Reading a nanobody interface on a ribonuclease P protein

A histidine near the end of the target chain lies backbone to backbone with the starting nanobody. The target is the protein component of ribonuclease P from Lentisphaerota, part of the enzyme that trims precursor tRNAs. All structures and binding effects here are computed, not measured, and may be mistaken.

Target sequence: MEHFAGSHNVSTGLDGRILKQTLTEHDKLKLKSDFMLVREKGKKQTSPFAVLLYLVPDGNQSLDSVKCGIICSRRFDRRAVRRNRARRLLWESFRLMKQRIMPCQMIFIPRREILNARMQDVAVQMEMMFFRAKILMHSQK

Starting nanobody: QVQLVETGGGLVQPGGSLRLSCTASGFTLYDYNVTWYRQAPGKQRELVAVIRKGSDNTNYTDSVRGRFTISRDNTKNMVYLQMNSLKPEDTAVYYCNVSSRKSWGQGTQVTVSS

Structure prediction before any mutation:
């Protein structure tokens, strides 16, 4: 069970209430069929650290939020500690940005270079991929 | 009873404007992402615009960016789609939906023709 700990994961909403930015099961792409659909029909963006596959809803289904998955098999690296680091960098970067992403389904596939990256560098490249994919939400002020 | 109703469609000449309305009963639109979709004859329904729950943050598909504006009026529990500089390719039935709902309303027809 994930708790809303009072760490760097907390943000404040429009009315001063604490907004939940922790990752939950609601944020995750869960079904194997959904992974297959995104891989088959999704669009692609690339960065030095990861490939993004994403599928914007076409109206046959309605999503209430962005759903994200990561594909990081032994083909990426045989050592579990390295695979876990890659997953952590991607999940942390996504978690901080998920409120800014329009409803869609997405998959990240890490590239080897991510193992030498800082979280800040991964987050910048992730945001650039979202920008090029045109899936960032914008204020209309 | 939970309902979403689209209104405001019609026949308009190219370059014209229309304002579509999405009205909800039985729930508060501010608590949901509200999305406009459109479906032209023989084509799949496509996303047009979205406004994020609890905010005025928006996004648009490329073909309407700069011409269409999604907005909401929370005192009336309504979401609008202001459509300017309309083109024949904007001709479609327009639907609003909330992101967790799986059914569609009747939609509202927009026809852009000279």
């Amino acid at each position: 069970m994930e708790h809303f700990a009072g760490s760097h994961n907390v943000s404040t909403g429009l009315d001063g209430r604490i907004l939940k930015q922790t990752l939950t099961e609601h944020d995750k792409l869960k079904l194997k069929s959904d992974f297959m659909l995104v891989r088959e029909k999704g669009k692609k963006q690339t960065s030095p650290f990861a490939v993004l596959l994403y599928l914007v809803p076409d109206g046959n289904q309605s999503l209430d939020s962005v759903k994200c998955g990561i594909i990081c098999s032994r083909r990426f690296d045989r050592r579990a500690v390295r695979r876990n680091r890659a997953r952590r960098l991607l999940w942390e970067s996504f978690r901080l940005m998920k409120q800014r992403i329009m409803p869609c389904q997405m998959i990240f596939i890490p590239r080897r270079e991510i193992l030498n990256a800082r979280m800040q560098d991964v987050a910048v490249q992730m945001e650039m991929m979202f920008f090029r994919a045109k899936i960032l939400m914008h204020s209309q002020k | 009873q939970v309902q979403l109703v689209e209104t405001g469609g019609g026949l308009v000449q190219p370059g014209g404007s229309l304002r579509l309305s999405c009205t909800a009963s039985g729930f508060t639109l501010y608590d949901y992402n509200v999305t406009w979709y459109r479906q032209a004859p023989g084509k799949q329904r496509e996303l047009v615009a979205v406004i994020r729950k609890g905010s005025d943050n928006t996004n648009y598909t490329d073909s309407v960016r700069g011409r269409f504006t999604i907005s909401r009026d929370n005192t009336k529990n309504m979401v609008y789609l202001q459509m300017n500089s309309l083109k024949p390719e904007d001709t479609a039935v327009y639907y609003c939906n909330v992101s967790s709902r799986k059914s569609w309303g009747q939609g509202t027809q927009v026809t852009v023709s000279s």

Numbering is sequential along each chain, not by an antibody scheme. The histidine is target H138, in a loop spanning K134 to Q140 that meets the binder's CDR2. CDR3 meets a second target loop at S62 to D64. Substitutions are always in the binder, and each variant is built on and compared with the current lead, initially the starting nanobody.

Binder S55 in CDR2 has no steady contact, and S100 in CDR3 only grazes target S62 and D64. Does S55M/S100I confer improved recognition of the target?

Prediction: no, recognition worsens, and no reliable pose emerges. Both new side chains are hydrophobic and may find nothing to bury against, though the contacts leave the cause open.

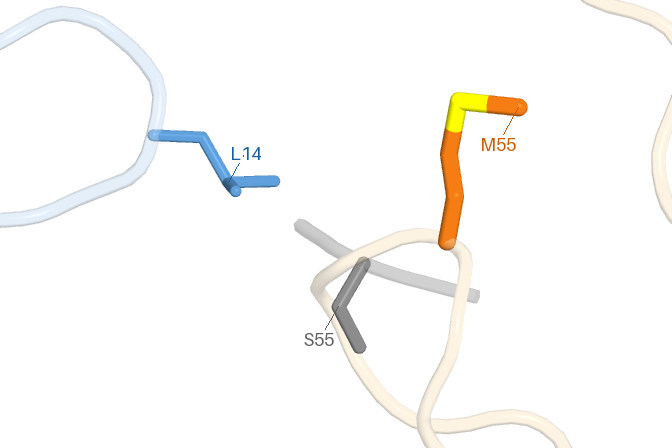
S55M on the earlier pose near target L14, with the old side chain gray, the new one orange and target residues blue. These views use one predicted model apiece and draw its polar contacts as dashes; some don't hold up in repeat predictions, and the text doesn't count them.

Binder N59 in CDR2 rests on target M102 and hydrogen-bonds to the K134 and L136 backbone. Binder S99 in CDR3 bonds through its backbone to target S62 and L63 and lies against D64. Is binding diminished in the N59M/S99D variant?

Prediction: yes, diminished, with no dependable placement. Methionine lacks asparagine's hydrogen-bonding amide, and aspartate would put negative charge beside target D64; either could be responsible.

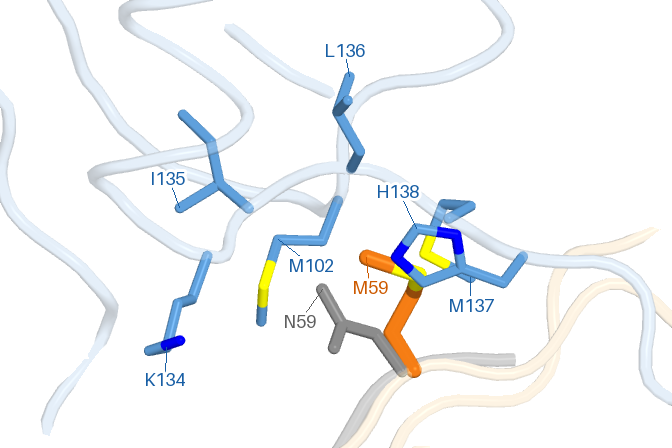
N59M on the earlier pose, with target M102 and K134 to H138.

Binder S99 and S100 both face the target's S62 to D64 loop. What is the effect of S99F/S100G on binding?

Prediction: negative. The complex cannot be placed with confidence. Phenylalanine may crowd the close backbone approach, while glycine may loosen CDR3.

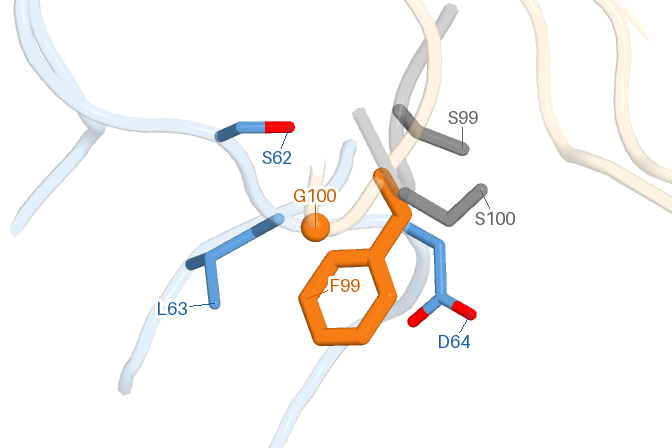
S99F/S100G beside target S62, L63 and D64.

Neither binder Y30 in CDR1 nor G54 in CDR2 touches the target steadily. What would you expect Y30D/G54S to do to binding strength, if anything?

Prediction: probably strengthen it, so this variant becomes the current lead. Neither new residue makes steady contact, so the contacts do not explain the gain.

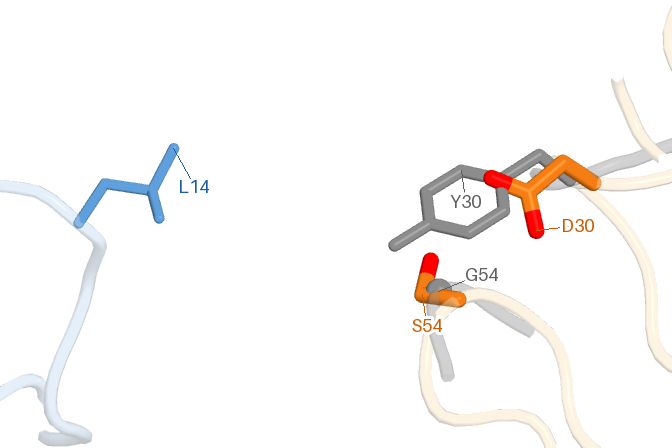
Y30D/G54S near target L14.

In CDR2, binder T58 pairs its backbone with target H138 and rests on Q140, while D56 brushes both. Binder R101 in CDR3 skims target S62. Does D56S/T58S/R101D improve recognition?

Prediction: no, recognition worsens greatly, and the pose becomes uncertain. Reversing the charge at 101, near a loop carrying target D64, is one possible cause, but the three substitutions cannot be separated.

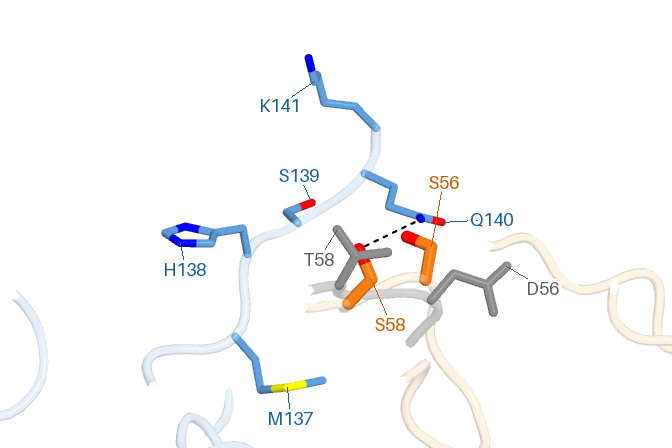
D56S and T58S beside target M137 to K141.

Binder V50 in CDR2 sits against target M102 and M137, T58 pairs with target H138, and S99 with target L63. Is binding diminished in V50W/T58L/S99H?

Prediction: yes, sharply, and no trustworthy pose remains. All three side chains grow where the chains already meet closely, which suggests crowding.

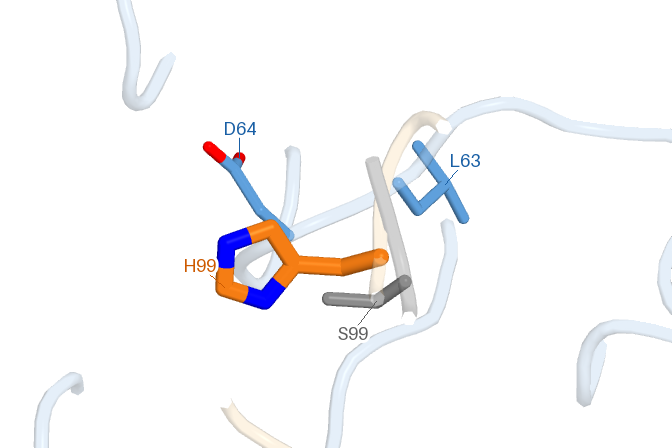
S99H on the earlier pose, with target L63 and D64.

Binder S55 still has no steady partner, while the S100 backbone now bonds to target S62. How does S55G/S100Q affect binding?

Prediction: negatively. Neither new residue holds a steady contact. Binder D56 gains a backbone bond with target Q140, but binder R52 loses its packing against target Q99, and binder N57 its bond to target S139. Glycine's flexibility may let CDR2 shift.

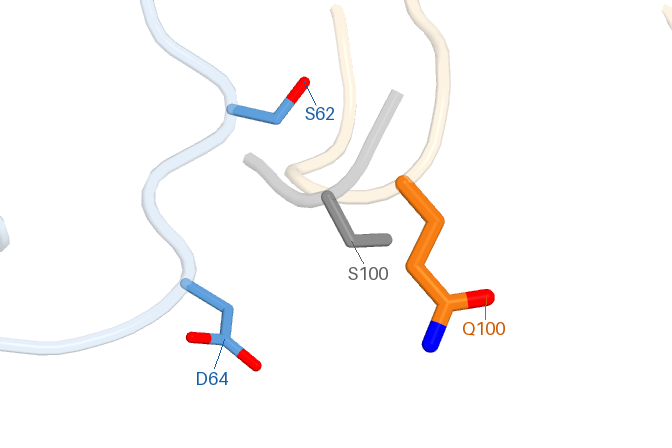
S100Q near target S62 and D64.

Binder T58 and S99 each pair with target backbone, at H138 and L63 respectively. What would you expect of T58R/S99L?

Prediction: probably much weaker binding, with no settled pose. Backbone pairing draws chains close together, so there may be too little room for these longer side chains.

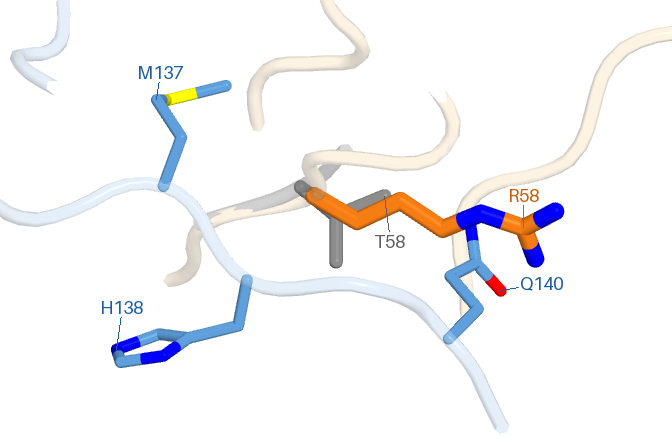
T58R on the earlier pose, with target M137, H138 and Q140.

In CDR2, binder R52 hydrogen-bonds to the side chain and backbone of target Q99, a helix residue, and rests on Q99 and M137. Binder N57 lies against target M137 and H138 and bonds to the S139 backbone. Does R52L/N57V improve recognition?

Prediction: no, it becomes far poorer, and the pose is unresolved. Neither new side chain can hydrogen-bond, and hydrophobic contact apparently does not compensate.

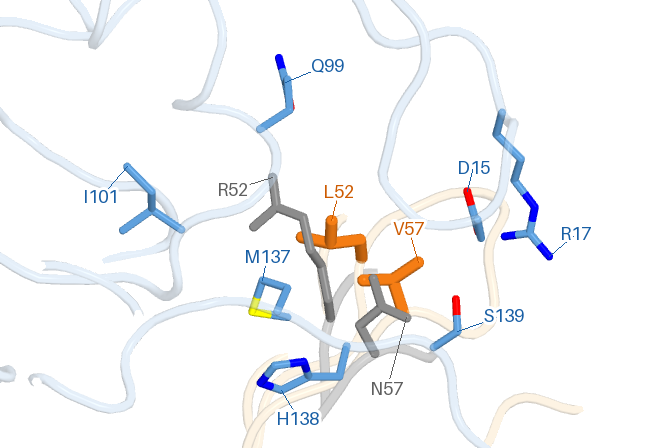
R52L/N57V with target residues including Q99, M137, H138 and S139.

Binder N33 in CDR1 bonds to the backbone of target D64, and D56 just reaches target H138 and Q140. Is binding diminished in N33L/D56N?

Prediction: yes, severely, without a credible pose. Leucine gives up the hydrogen bond, perhaps with nothing in return, though losing the charge at 56 could also matter.

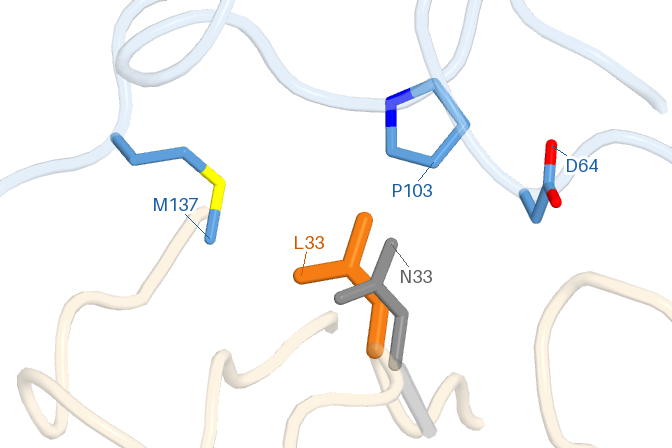
N33L with target D64, P103 and M137.

Binder N33 holds that same bond, K53 in CDR2 has no steady contact, and T58 lies along target H138 and Q140. What is the effect of N33Y/K53P/T58S on binding?

Prediction: positive, and this becomes the current lead. Y33 trades the bond for packing against target P103, plausibly because aromatic rings sit well on proline. S58 keeps threonine's contacts and adds a hydrogen bond to target Q140, as does the backbone of binder D56. P53 makes no steady contact but may stiffen CDR2. The credit cannot be divided, although serine at 58 is evidently compatible with a gain, despite its earlier appearance in a losing variant.

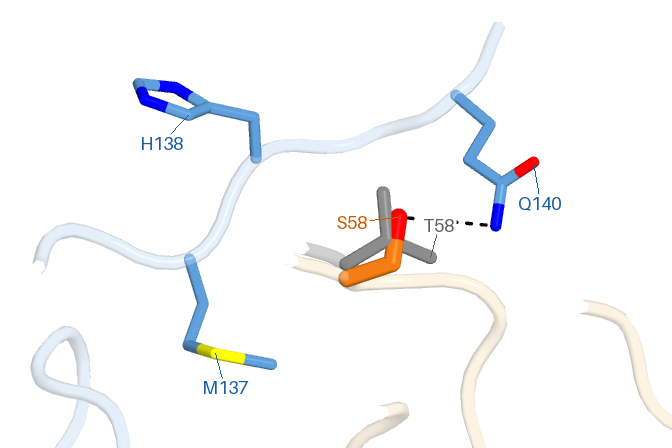
T58S with target M137, H138 and Q140.

Binder S55 remains free of steady contact, while S58 bonds to target H138 and Q140. What would you expect S55K/S58Y to do?

Prediction: probably weaken binding a great deal. Y58 keeps the backbone pairing and spreads over target H138, S139 and Q140, K55 barely reaches target Q99, and binder D62 gains contact with target K134. However, the hydrogen bonds from binder positions 56 and 58 to target Q140 disappear, suggesting that wider packing is a poor substitute for them.

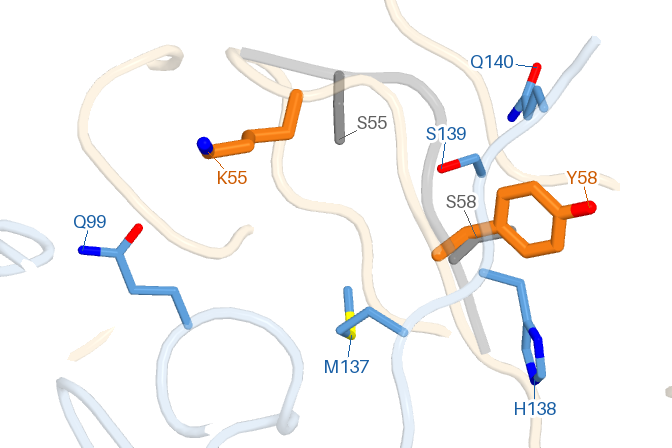
S55K/S58Y with the old binder laid onto the new pose, beside target Q99 and M137 to Q140.

Binder N57 rests against target H138, and N97 in CDR3 has no steady partner. Does N57S/N97T improve recognition?

Prediction: no, recognition worsens. S57 touches target M137 instead, and T97 finds no steady contact. Serine may be too short to cover the histidine, though an indirect effect from position 97 is possible.

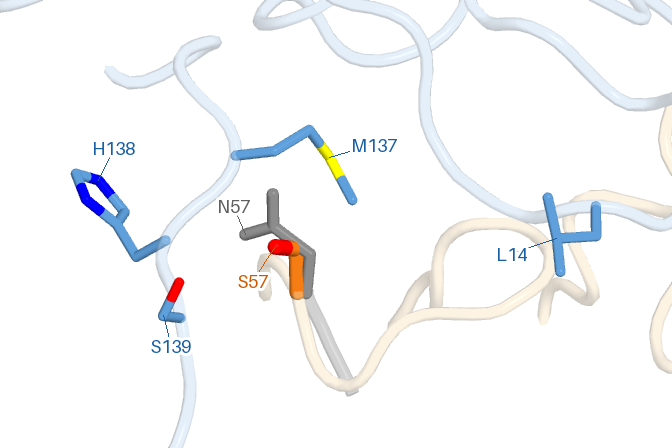
N57S with target L14, M137, H138 and S139.

Binder Y33 lies on target P103, while S55 and the CDR3 residue V98 lack steady contacts. Is binding diminished in Y33K/S55T/V98N?

Prediction: yes, greatly, and the binder has no clear placement. A flexible, charged lysine probably replaces the ring poorly, and the other substitutions might disturb their loops.

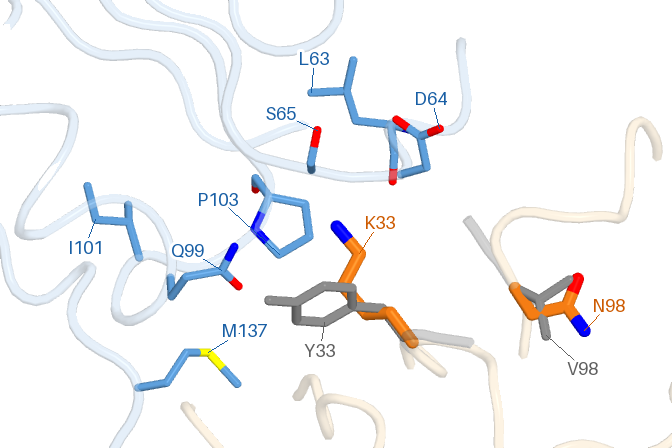
Y33K and V98N on the earlier pose, with target residues including L63, D64 and P103.

Binder V50 meets target M102 and M137, S58 bonds to target H138 and Q140, and N59 to the target backbone at K134 and L136. How does V50F/S58L/N59I affect binding?

Prediction: negatively, by a wide margin, with no convincing pose. Two hydrogen-bonding side chains are lost, and phenylalanine may overfill the space beside the methionines.

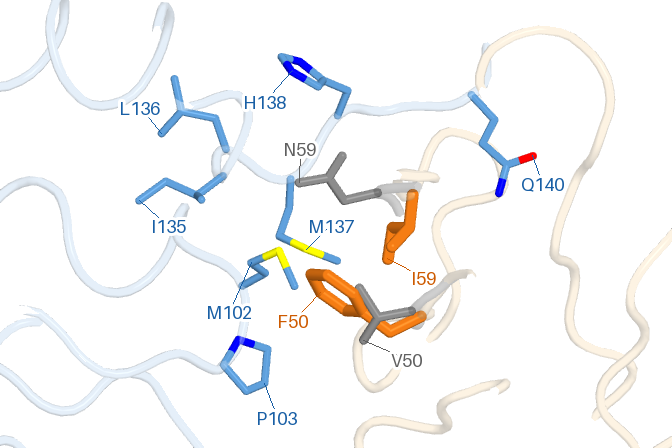
V50F and N59I on the earlier pose, with target residues including M102, L136 and M137.

Binder R52 touches target Q99 and bonds to both its side chain and backbone, while S99 rests on target D64. What would you expect R52K/S99A to do?

Prediction: probably strengthen binding, making this the current lead. K52 keeps only the bond to the target Q99 backbone. A99 nestles against target S62, L63 and D64, and binder S100 now rests on D64 too. Alanine's small size may allow a closer fit, consistent with the losses seen with larger residues here, but neither substitution is tested alone.

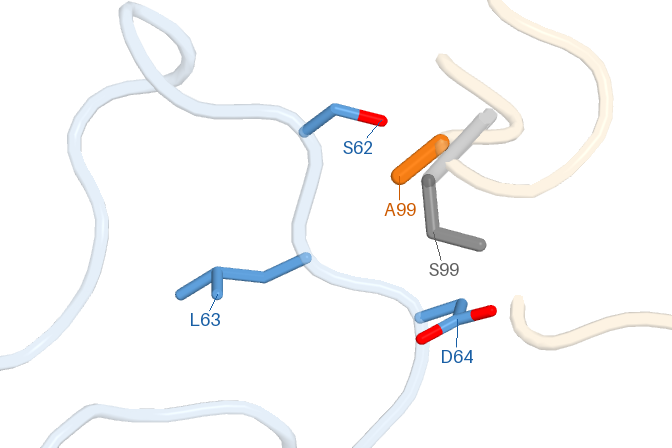
S99A with target S62, L63 and D64.

Binder Y33 sits on target P103, and N57 lies against target M137 and H138 while bonding to the S139 backbone. Does Y33N/N57L improve recognition?

Prediction: no, recognition worsens greatly. N33 recovers its bond to the target D64 backbone but leaves P103. L57 contacts target M137, H138 and S139 without a hydrogen bond, and binder D56 loses its bond to target Q140. Binder V50 gains packing with target P103, and binder K52 and N59 with target M137, yet this apparently cannot offset the lost ring and polar contacts.

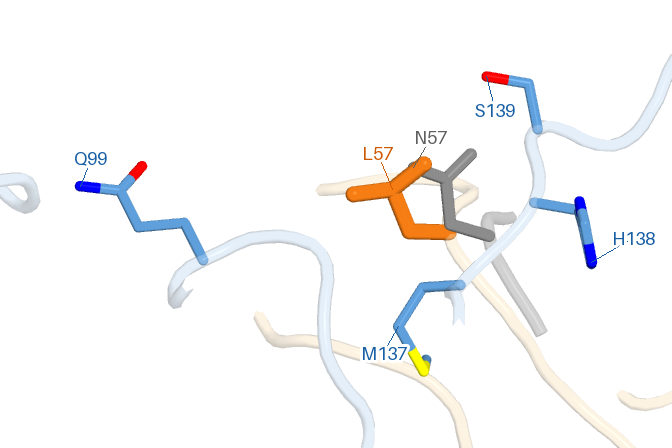
N57L with target Q99, M137, H138 and S139.

The best design overall carries Y30D/N33Y/R52K/K53P/G54S/T58S/S99A. It is predicted to bind far better than the start, with a confidently modelled interface.

Final nanobody: QVQLVETGGGLVQPGGSLRLSCTASGFTLDDYYVTWYRQAPGKQRELVAVIKPSSDNSNYTDSVRGRFTISRDNTKNMVYLQMNSLKPEDTAVYYCNVASRKSWGQGTQVTVSS

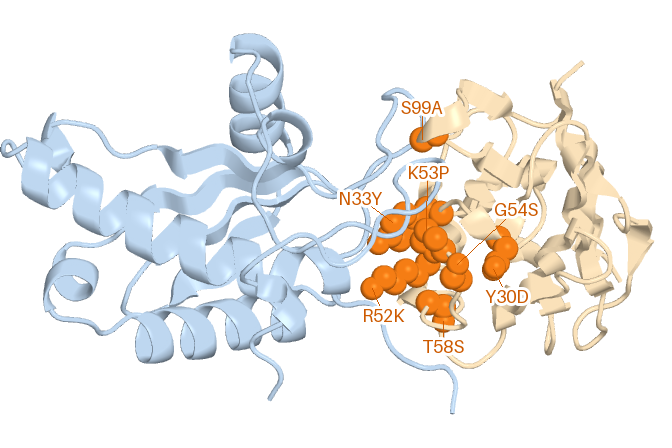
The final complex, with the target pale blue, the binder pale orange and side chains that differ from the start as orange spheres.

The predictions favor a polar CDR2 laid along the target's K134 to Q140 loop. Asparagines at binder 57 and 59 bond to target backbone, and serine at 58 pairs with target H138 while bonding to Q140. Lysine at binder 52 reaches the target Q99 backbone. Nonpolar contact is favored in specific places: tyrosine at 33 on target P103, valine at 50 against target M102 and M137, and alanine at 99 against target S62 to D64. Unchanged binder residues complete the modelled interface, with Y37, L47 and W104 along target V56 to G59, and D31 and D62 forming salt bridges to target R17 and K134.

The predictions argue against bulk at binder 50, 58 and 99, and against hydrophobic replacements at 52, 57 and 59. Because every variant combines substitutions, these preferences are inferences, but together they point to compact side chains that preserve hydrogen bonds where the two backbones meet.